Target, a ribosomal protein bS18-alanine N-acetyltransferase from Acidobacteriota: MNIRRATLADIPSMMHLDRHSPAAAHWTQEQYRQAFQHEGPDRLLLVAESSSGILGFLVALHLAPEWELENIVVAPTSRREGIGKRLLNTLLAAANETNSSAVFLEVRDSNAAAQTFYEEAGFNHTGRRKSYYTDPAEDAVLYRLTLN

Starting minibinder, 72 residues: SREERKERLLEIAREFLRERGVEGVEELEVYYARFNPDGNAILVARNPDYSARVYIDADGEIWRYVVYPREN

Predicted complex (target, then binder):
């Protein structure tokens, strides 16, 4: 299994993973295409690749002096293999290389698995935003990892 | 349209920052906008002196903002 930068050719696999993961952001095809455009802030797009295909991906946005983790998805059949942690650690390395101060994210209050994942990775709970999400309406829990 | 949504977010951001005494808000232009499927948005606007990043929820309320110097 290898972590590499995504290309436009990876979009079908990324969308497949997105659509088969109930907690994923559910971006449209156009949103995935726009993530590769160079207009505006830089993005980091990573895939976890194996001989059997793409097992997961991560999308992050460089909003200096911070990074925002926008989306992270791991195939259900490949969970508990540390793929999410490896994707996240690659983002953290990139954030350090850009001298960034933190990585920031939001997650649904009901998504306990993701919250545990971020907490185990060293993220701290920094707040809550009432009714942040729709379909269904739900609070966001906010997390931040400070980089030194 | 997408351009109309960007301009609406920009005006929301200008008014919010103006109320907080931030100068130069009329010179702000959209640098980046993201519209999430769940209704929240991020806007980055900038003028020659600074950048402003605002986080806007589905109700149109700003819940986080950062004003920082322009990078090169």
């Amino acid at each position: 299994m290898n972590i590499r930068r995504a290309t436009l050719a990876d979009i079908p696999s990324m969308m497949h993973l997105d659509r088969h993961s109930p907690a994923a952001a559910h971006w449209t095809q156009e949103q995935y295409r726009q993530a590769f455009q160079h207009e505006g802030p830089d993005r980091l797009l990573l895939v976890a690749e194996s001989s059997s295909g793409i097992l997961g991906f991560l999308v992050a946005l460089h909003l200096a002096p911070e990074w925002e983790l926008e989306n992270i998805v791991v195939a259900p059949t490949s969970r508990r293999e540390g793929i999410g942690k490896r994707l996240l650690n690659t983002l953290l390395a990139a954030a350090n290389e850009t001298n960034s101060s933190a990585v920031f994210l939001e997650v649904r209050d009901s998504n306990a698995a993701a919250q545990t994942f971020y907490e185990e990775a060293g993220f701290n709970h920094t707040g809550r935003r009432k009714s942040y999400y729709t379909d269904p309406a739900e609070d966001a829990v906010l997390y931040r990892l400070t980089l030194n | 349209s997408r351009e109309e949504r960007k301009e609406r977010l920009l005006e929301i951001a200008r008014e919010f920052l103006r109320e907080r005494g931030v100068e130069g808000v009329e010179e702000l232009e959209v640098y980046y906008a993201r519209f999430n499927p769940d209704g929240n948005a991020i806007l980055v606007a900038r003028n020659p002196d600074y950048s402003a990043r605002v986080y806007i929820d589905a109700d149109g309320e700003i819940w986080r903002y950062v004003v920082y110097p322009r990078e090169n």

The site spans target strands carrying R43, L61, L63, E66, E68, E70, F104 and R129, with loops around P41, A64 and Y132. All structures and binding outcomes here are computed, and none has been measured.

## Mutant 1

Binder loop residue E61 forms a salt bridge with target R129. True or false: E61A strengthens binding.

Prediction: False; binding is essentially unchanged, and the starting design stays. The mutant's pose is uncertain, but this bridge appears dispensable, perhaps because binder D57 also pairs with R129.

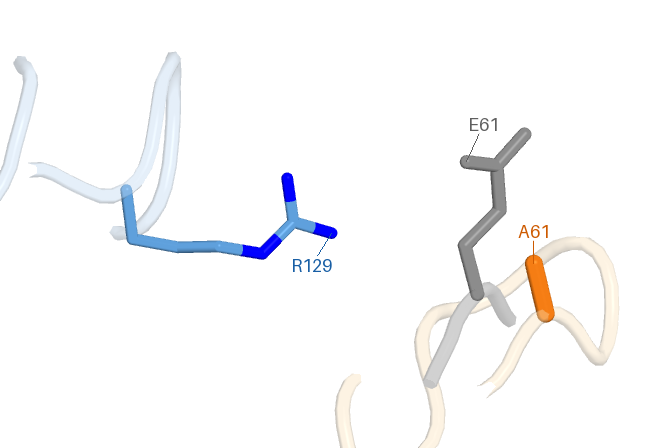
E61A near target R129, with the old side chain gray, the new one orange and target residues blue. These views use one predicted model apiece and draw its polar contacts as dashes; only those that persist from model to model count as bonds in the text.

## Mutant 2

Binder strand residue W63 packs against target F104, E106, R129, Y132 and L142, while loop residues A58 and E71 graze target T134 and A64, respectively. How does A58L/W63E/E71F compare with the starting design?

Prediction: It probably underperforms, with no reliable pose. Losing the tryptophan's broad surface is a plausible cause, though the three replacements cannot be separated.

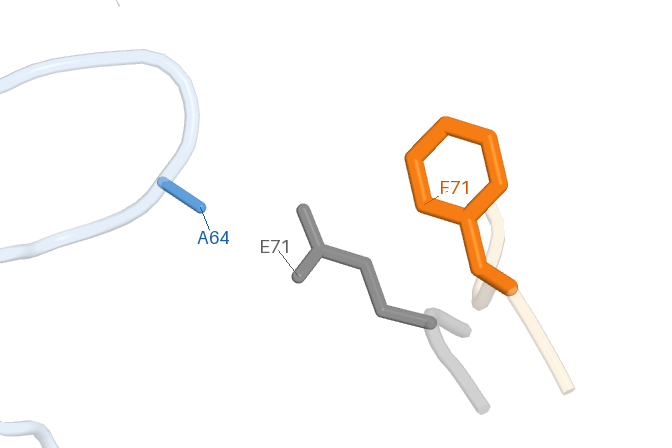
E71F near target A64, overlaid on the earlier design's pose.

## Mutant 3

Y68, on the binder's last strand, rests against target A64. Is Y68I better, worse or the same?

Prediction: About the same, so it is not kept. Isoleucine packs against target P65 instead, and binder D38 gains a backbone hydrogen bond with target T134. The aromatic ring seems unnecessary.

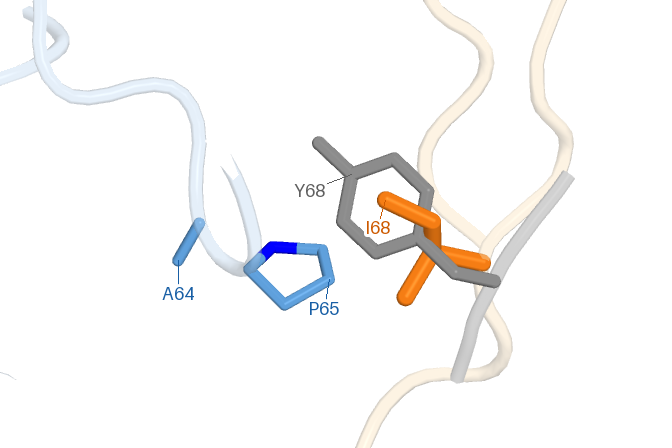
Y68I beside target A64 and P65.

## Mutant 4

Y32, on the binder's first strand, packs against target P41 and L61 and hydrogen-bonds to R43. True or false: Y32R strengthens binding.

Prediction: False; binding gets weaker. The pose is unresolved, but arginine would remove a ring from a nonpolar patch and bring positive charge near target R43.

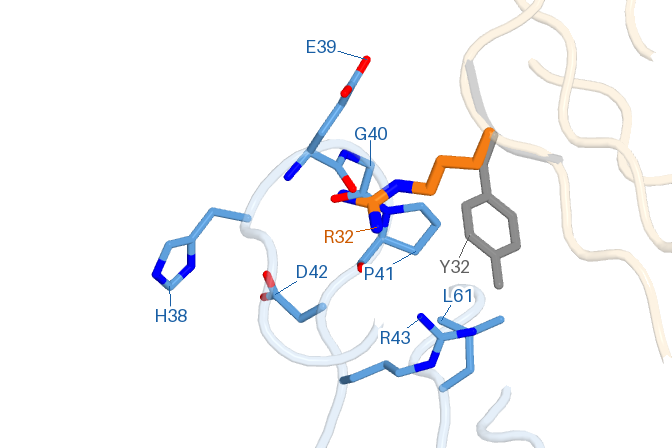
Y32R near target P41, R43 and L61, overlaid on the earlier design's pose.

## Mutant 5

Binder strand residue R34 forms salt bridges with target E68 and E70, loop residue D57 pairs with target R129, and W63 lies against the patch around target F104. Evaluate R34K/D57Y/W63M against the starting design.

Prediction: It probably binds less well and has no dependable pose. Lysine keeps the charge, but an acid and a large ring disappear, and any of the replacements could be responsible.

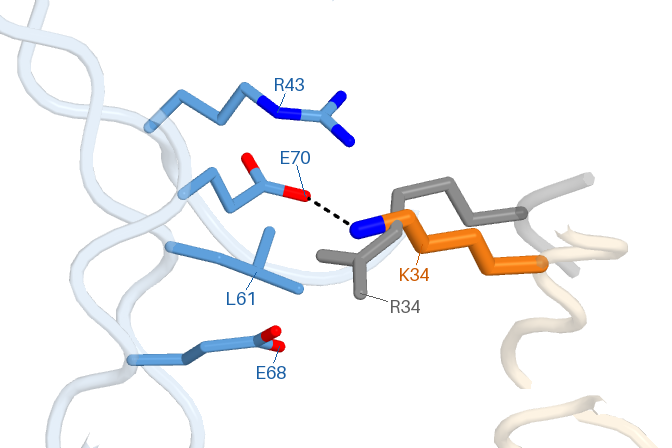
R34K near target R43, L61, E68 and E70.

## Mutant 6

I42, on the binder's second strand, only brushes target L63 and E68. Is I42V better, worse or the same?

Prediction: The same, and isoleucine stays. The pose is uncertain, but shortening a side chain that hardly reaches the target may cost little.

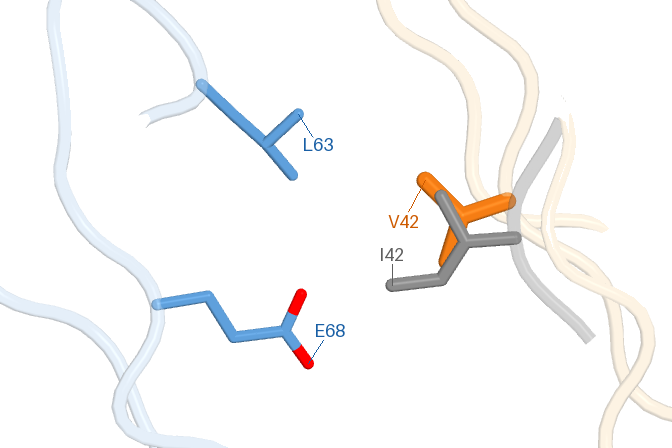
I42V near target L63 and E68.

## Mutant 7

Binder R34 pairs with target E68 and E70 but also sits near the like-charged target R43. True or false: R34H strengthens binding.

Prediction: False; binding weakens, and no clear pose emerges. Histidine is shorter and mostly neutral, so it probably sacrifices the salt bridges.

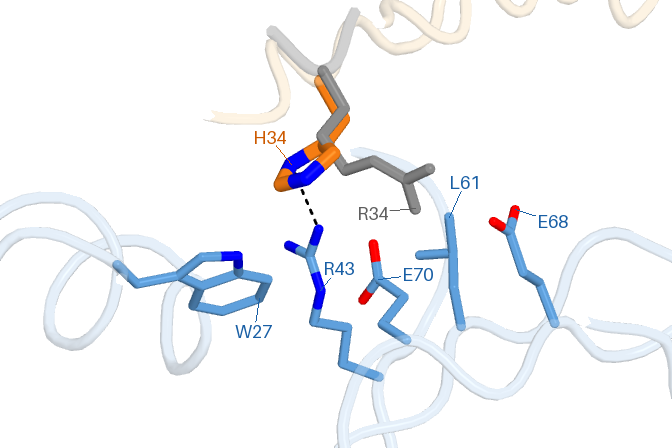
R34H near target W27, R43, E68 and E70.

## Mutant 8

Binder Y32 lies against target P41 and L61, with a hydrogen bond to R43. How does Y32W compare with the starting design?

Prediction: It probably outperforms it and becomes the best design so far. Tryptophan keeps the packing and adds target G40, although the hydrogen bond goes and binder Y31 loses touch with P41. Together with Y32R, this suggests that aromatic surface matters more than hydrogen bonding here.

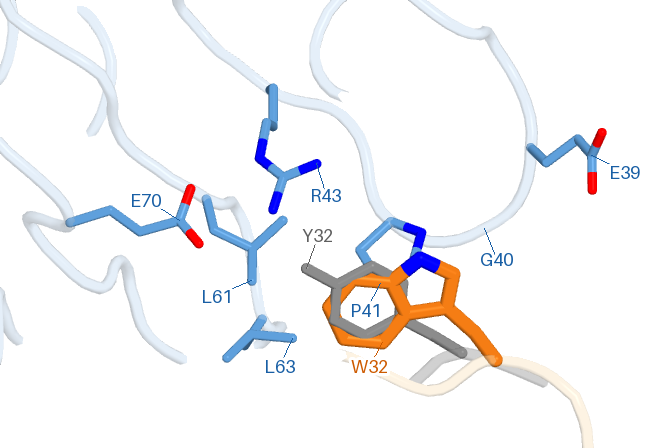
Y32W beside target G40, P41, R43 and L61.

## Mutant 9

R64, on the binder's last strand, forms a salt bridge with target E66 and packs against F104, near the positive R144. Is R64F better, worse or the same as the best design so far?

Prediction: Worse, with no trustworthy pose. Phenylalanine might suit target F104, but it cannot pair with E66, which may explain the loss.

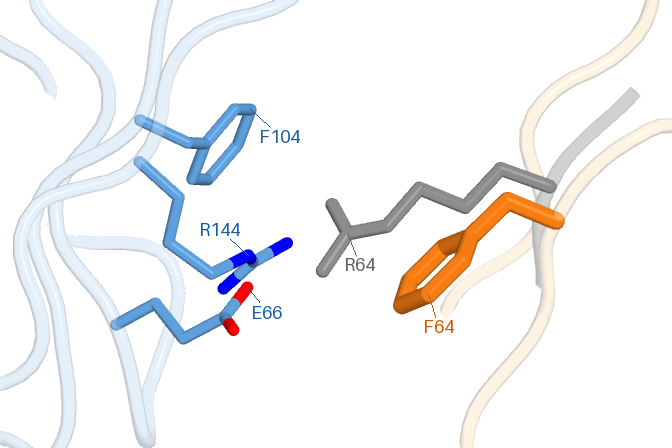
R64F near target E66, F104 and R144.

## Mutant 10

Binder W63 now packs against target F104, E106, R129 and Y132. True or false: W63M alone strengthens binding.

Prediction: False; binding gets weaker. The pose is uncertain, but flexible methionine probably cannot cover this patch as a broad, flat ring does. The loss fits both earlier mutants that removed W63.

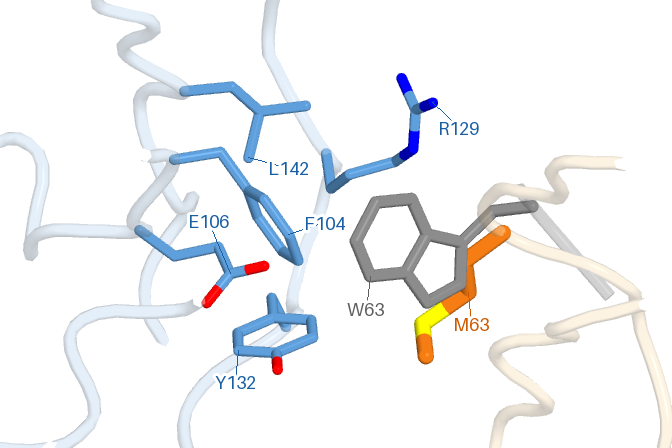
W63M among target F104, E106, R129, Y132 and L142.

## Mutant 11

Binder I42 makes only glancing contact with target L63 and E68. Evaluate I42L against the best design so far.

Prediction: It probably binds better, and it is carried forward with Y32W. Leucine packs against target L63. Branching farther from the backbone may let it fill space that isoleucine and valine miss.

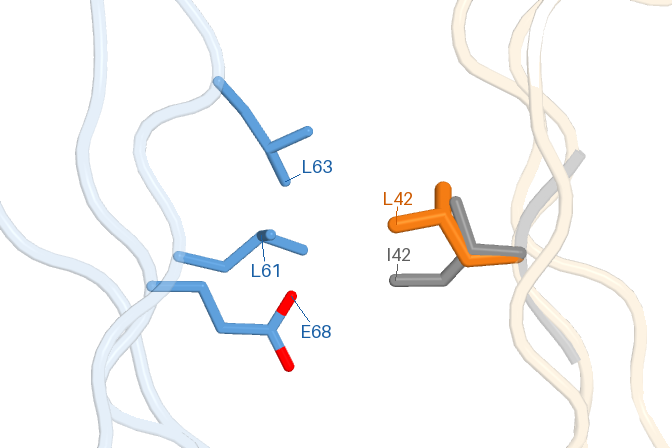
I42L beside target L61, L63 and E68.

## Mutant 12

Binder helix residue R2 grazes target Q34, R64 pairs with target E66, and loop residue E71 grazes target A64. Is R2K/R64I/E71W better, worse or the same?

Prediction: Much worse, with no reliable pose. Losing the bridge to target E66 would fit the R64F result, but the other replacements may contribute.

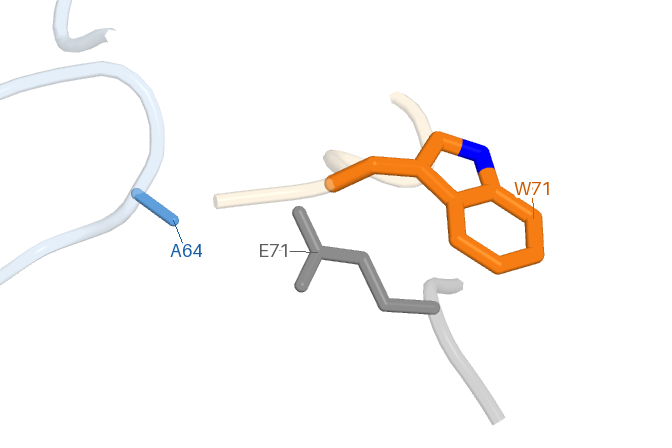
E71W near target A64, overlaid on the earlier design's pose.

## Mutant 13

Binder R34 still pairs with target E68 and E70. True or false: R34H strengthens binding when added to Y32W/I42L.

Prediction: False; binding gets much weaker. Histidine packs against target W27, and the salt bridges vanish. Binder W32 gains contact with target R43, while binder R53 loses its hydrogen bond to target A64. The new packing apparently cannot make up for the charge pairing.

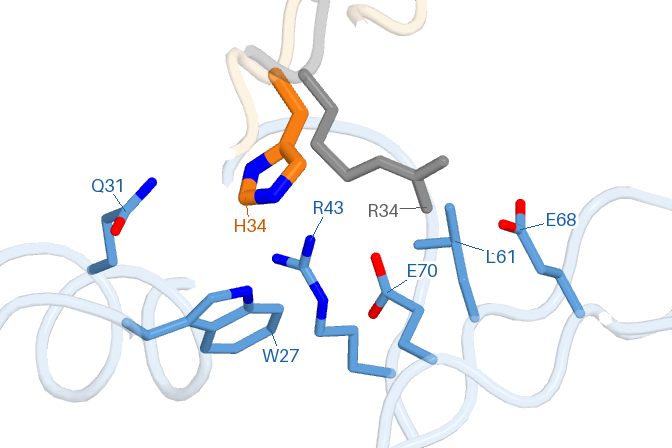
R34H among target W27, R43, E68 and E70.

## Mutant 14

R53, on the binder's third strand, packs against target L63, hydrogen-bonds to the backbone of L63 and A64, and forms a salt bridge with E66. How does R53G compare with the best design so far?

Prediction: It probably outperforms it by a wide margin and is kept. Glycine makes no lasting target contact, but binder Y55 now packs against target L63 and hydrogen-bonds to E68. Binder W32 gains target R43, while binder P37 loses target W27. Despite its own contacts, the arginine may have prevented its neighbors from fitting closely.

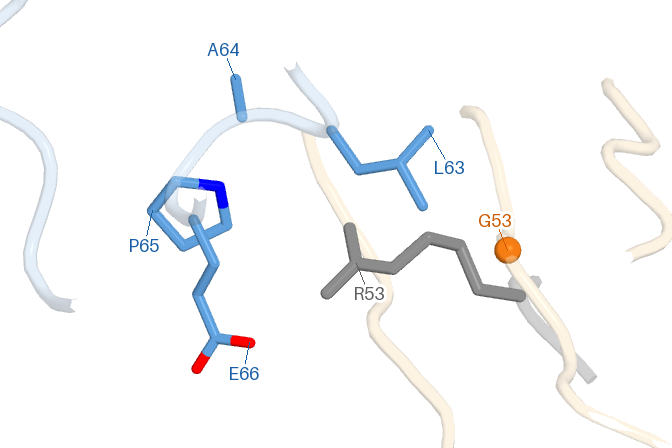
R53G near target L63, A64, P65 and E66.

## Mutant 15

Binder Y68 now rests against target L63 and A64. Is Y68E better, worse or the same?

Prediction: The same, so tyrosine stays. Glutamate packs against target A64 and P65. As with Y68I, the position seems tolerant of quite different chemistry.

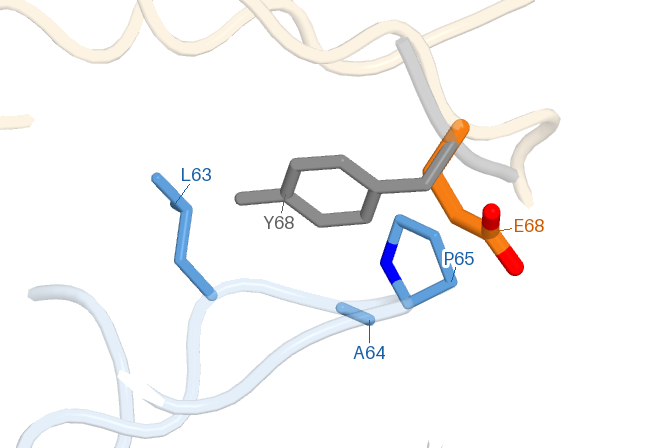
Y68E beside target L63, A64 and P65.

## Mutant 16

Binder loop residue P37 brushes target Q31, R64 pairs with target E66, and Y68 touches target L63 and A64. True or false: P37K/R64K/Y68E strengthens binding.

Prediction: True; binding improves, and all three replacements are kept. Binder K37 packs against target H26, though near the positive R108. Binder K64 preserves the contacts with target E66 and F104, and binder E68 touches target A64. Y68E alone changed little, but these contacts do not reveal the source of the gain.

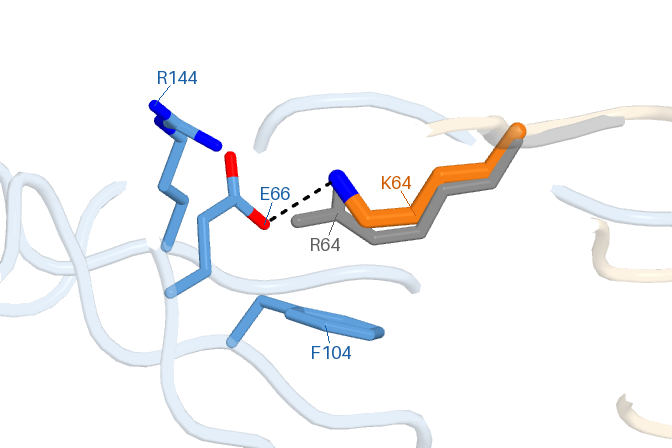
R64K beside target E66, F104 and R144.

## Mutant 17

Y55, on the binder's third strand, packs against target L63, E68 and F104 and hydrogen-bonds to E68. Evaluate Y55V against the best design so far.

Prediction: It probably underperforms badly and is dropped. Valine makes no sustained target contact, and binder W32 loses its packing against target R43. Valine likely lacks the reach to span this patch, and it has no hydroxyl to offer target E68.

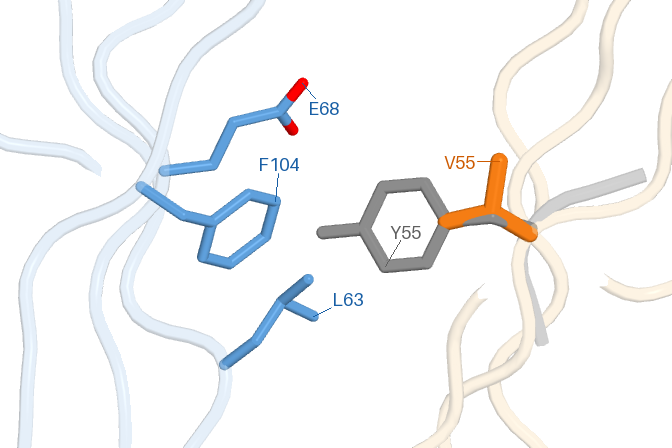
Y55V near target L63, E68 and F104.

## What this target favors

The best design overall carries Y32W/P37K/I42L/R53G/R64K/Y68E. Its interface is modelled with confidence, and it is predicted to bind far better than the start.

Final sequence: SREERKERLLEIAREFLRERGVEGVEELEVYWARFNKDGNALLVARNPDYSAGVYIDADGEIWKYVVEPREN

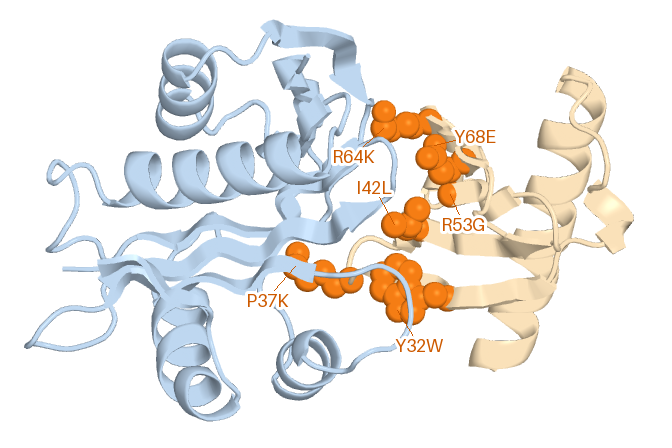
The final complex, with the target pale blue, the binder pale orange and the changed side chains as orange spheres.

The predictions favor large aromatic side chains on the binder's strands: W32 against target G40, P41, R43 and L61, Y55 against target L63, E68 and F104, and W63 against target E106, R129, Y132 and L142. Leucine at binder position 42 adds packing on target L63, and glycine at 53 appears to leave room for Y55.

They also favor positive charge facing the target's glutamates, with arginine at binder position 34 for E68 and E70, and lysine or arginine at 64 for E66. Binder positions 61 and 68 tolerate the replacements tried. The changes to avoid are arginine at 32 or 53, histidine at 34, a nonpolar side chain at 64, and a smaller, nonaromatic one at 55 or 63.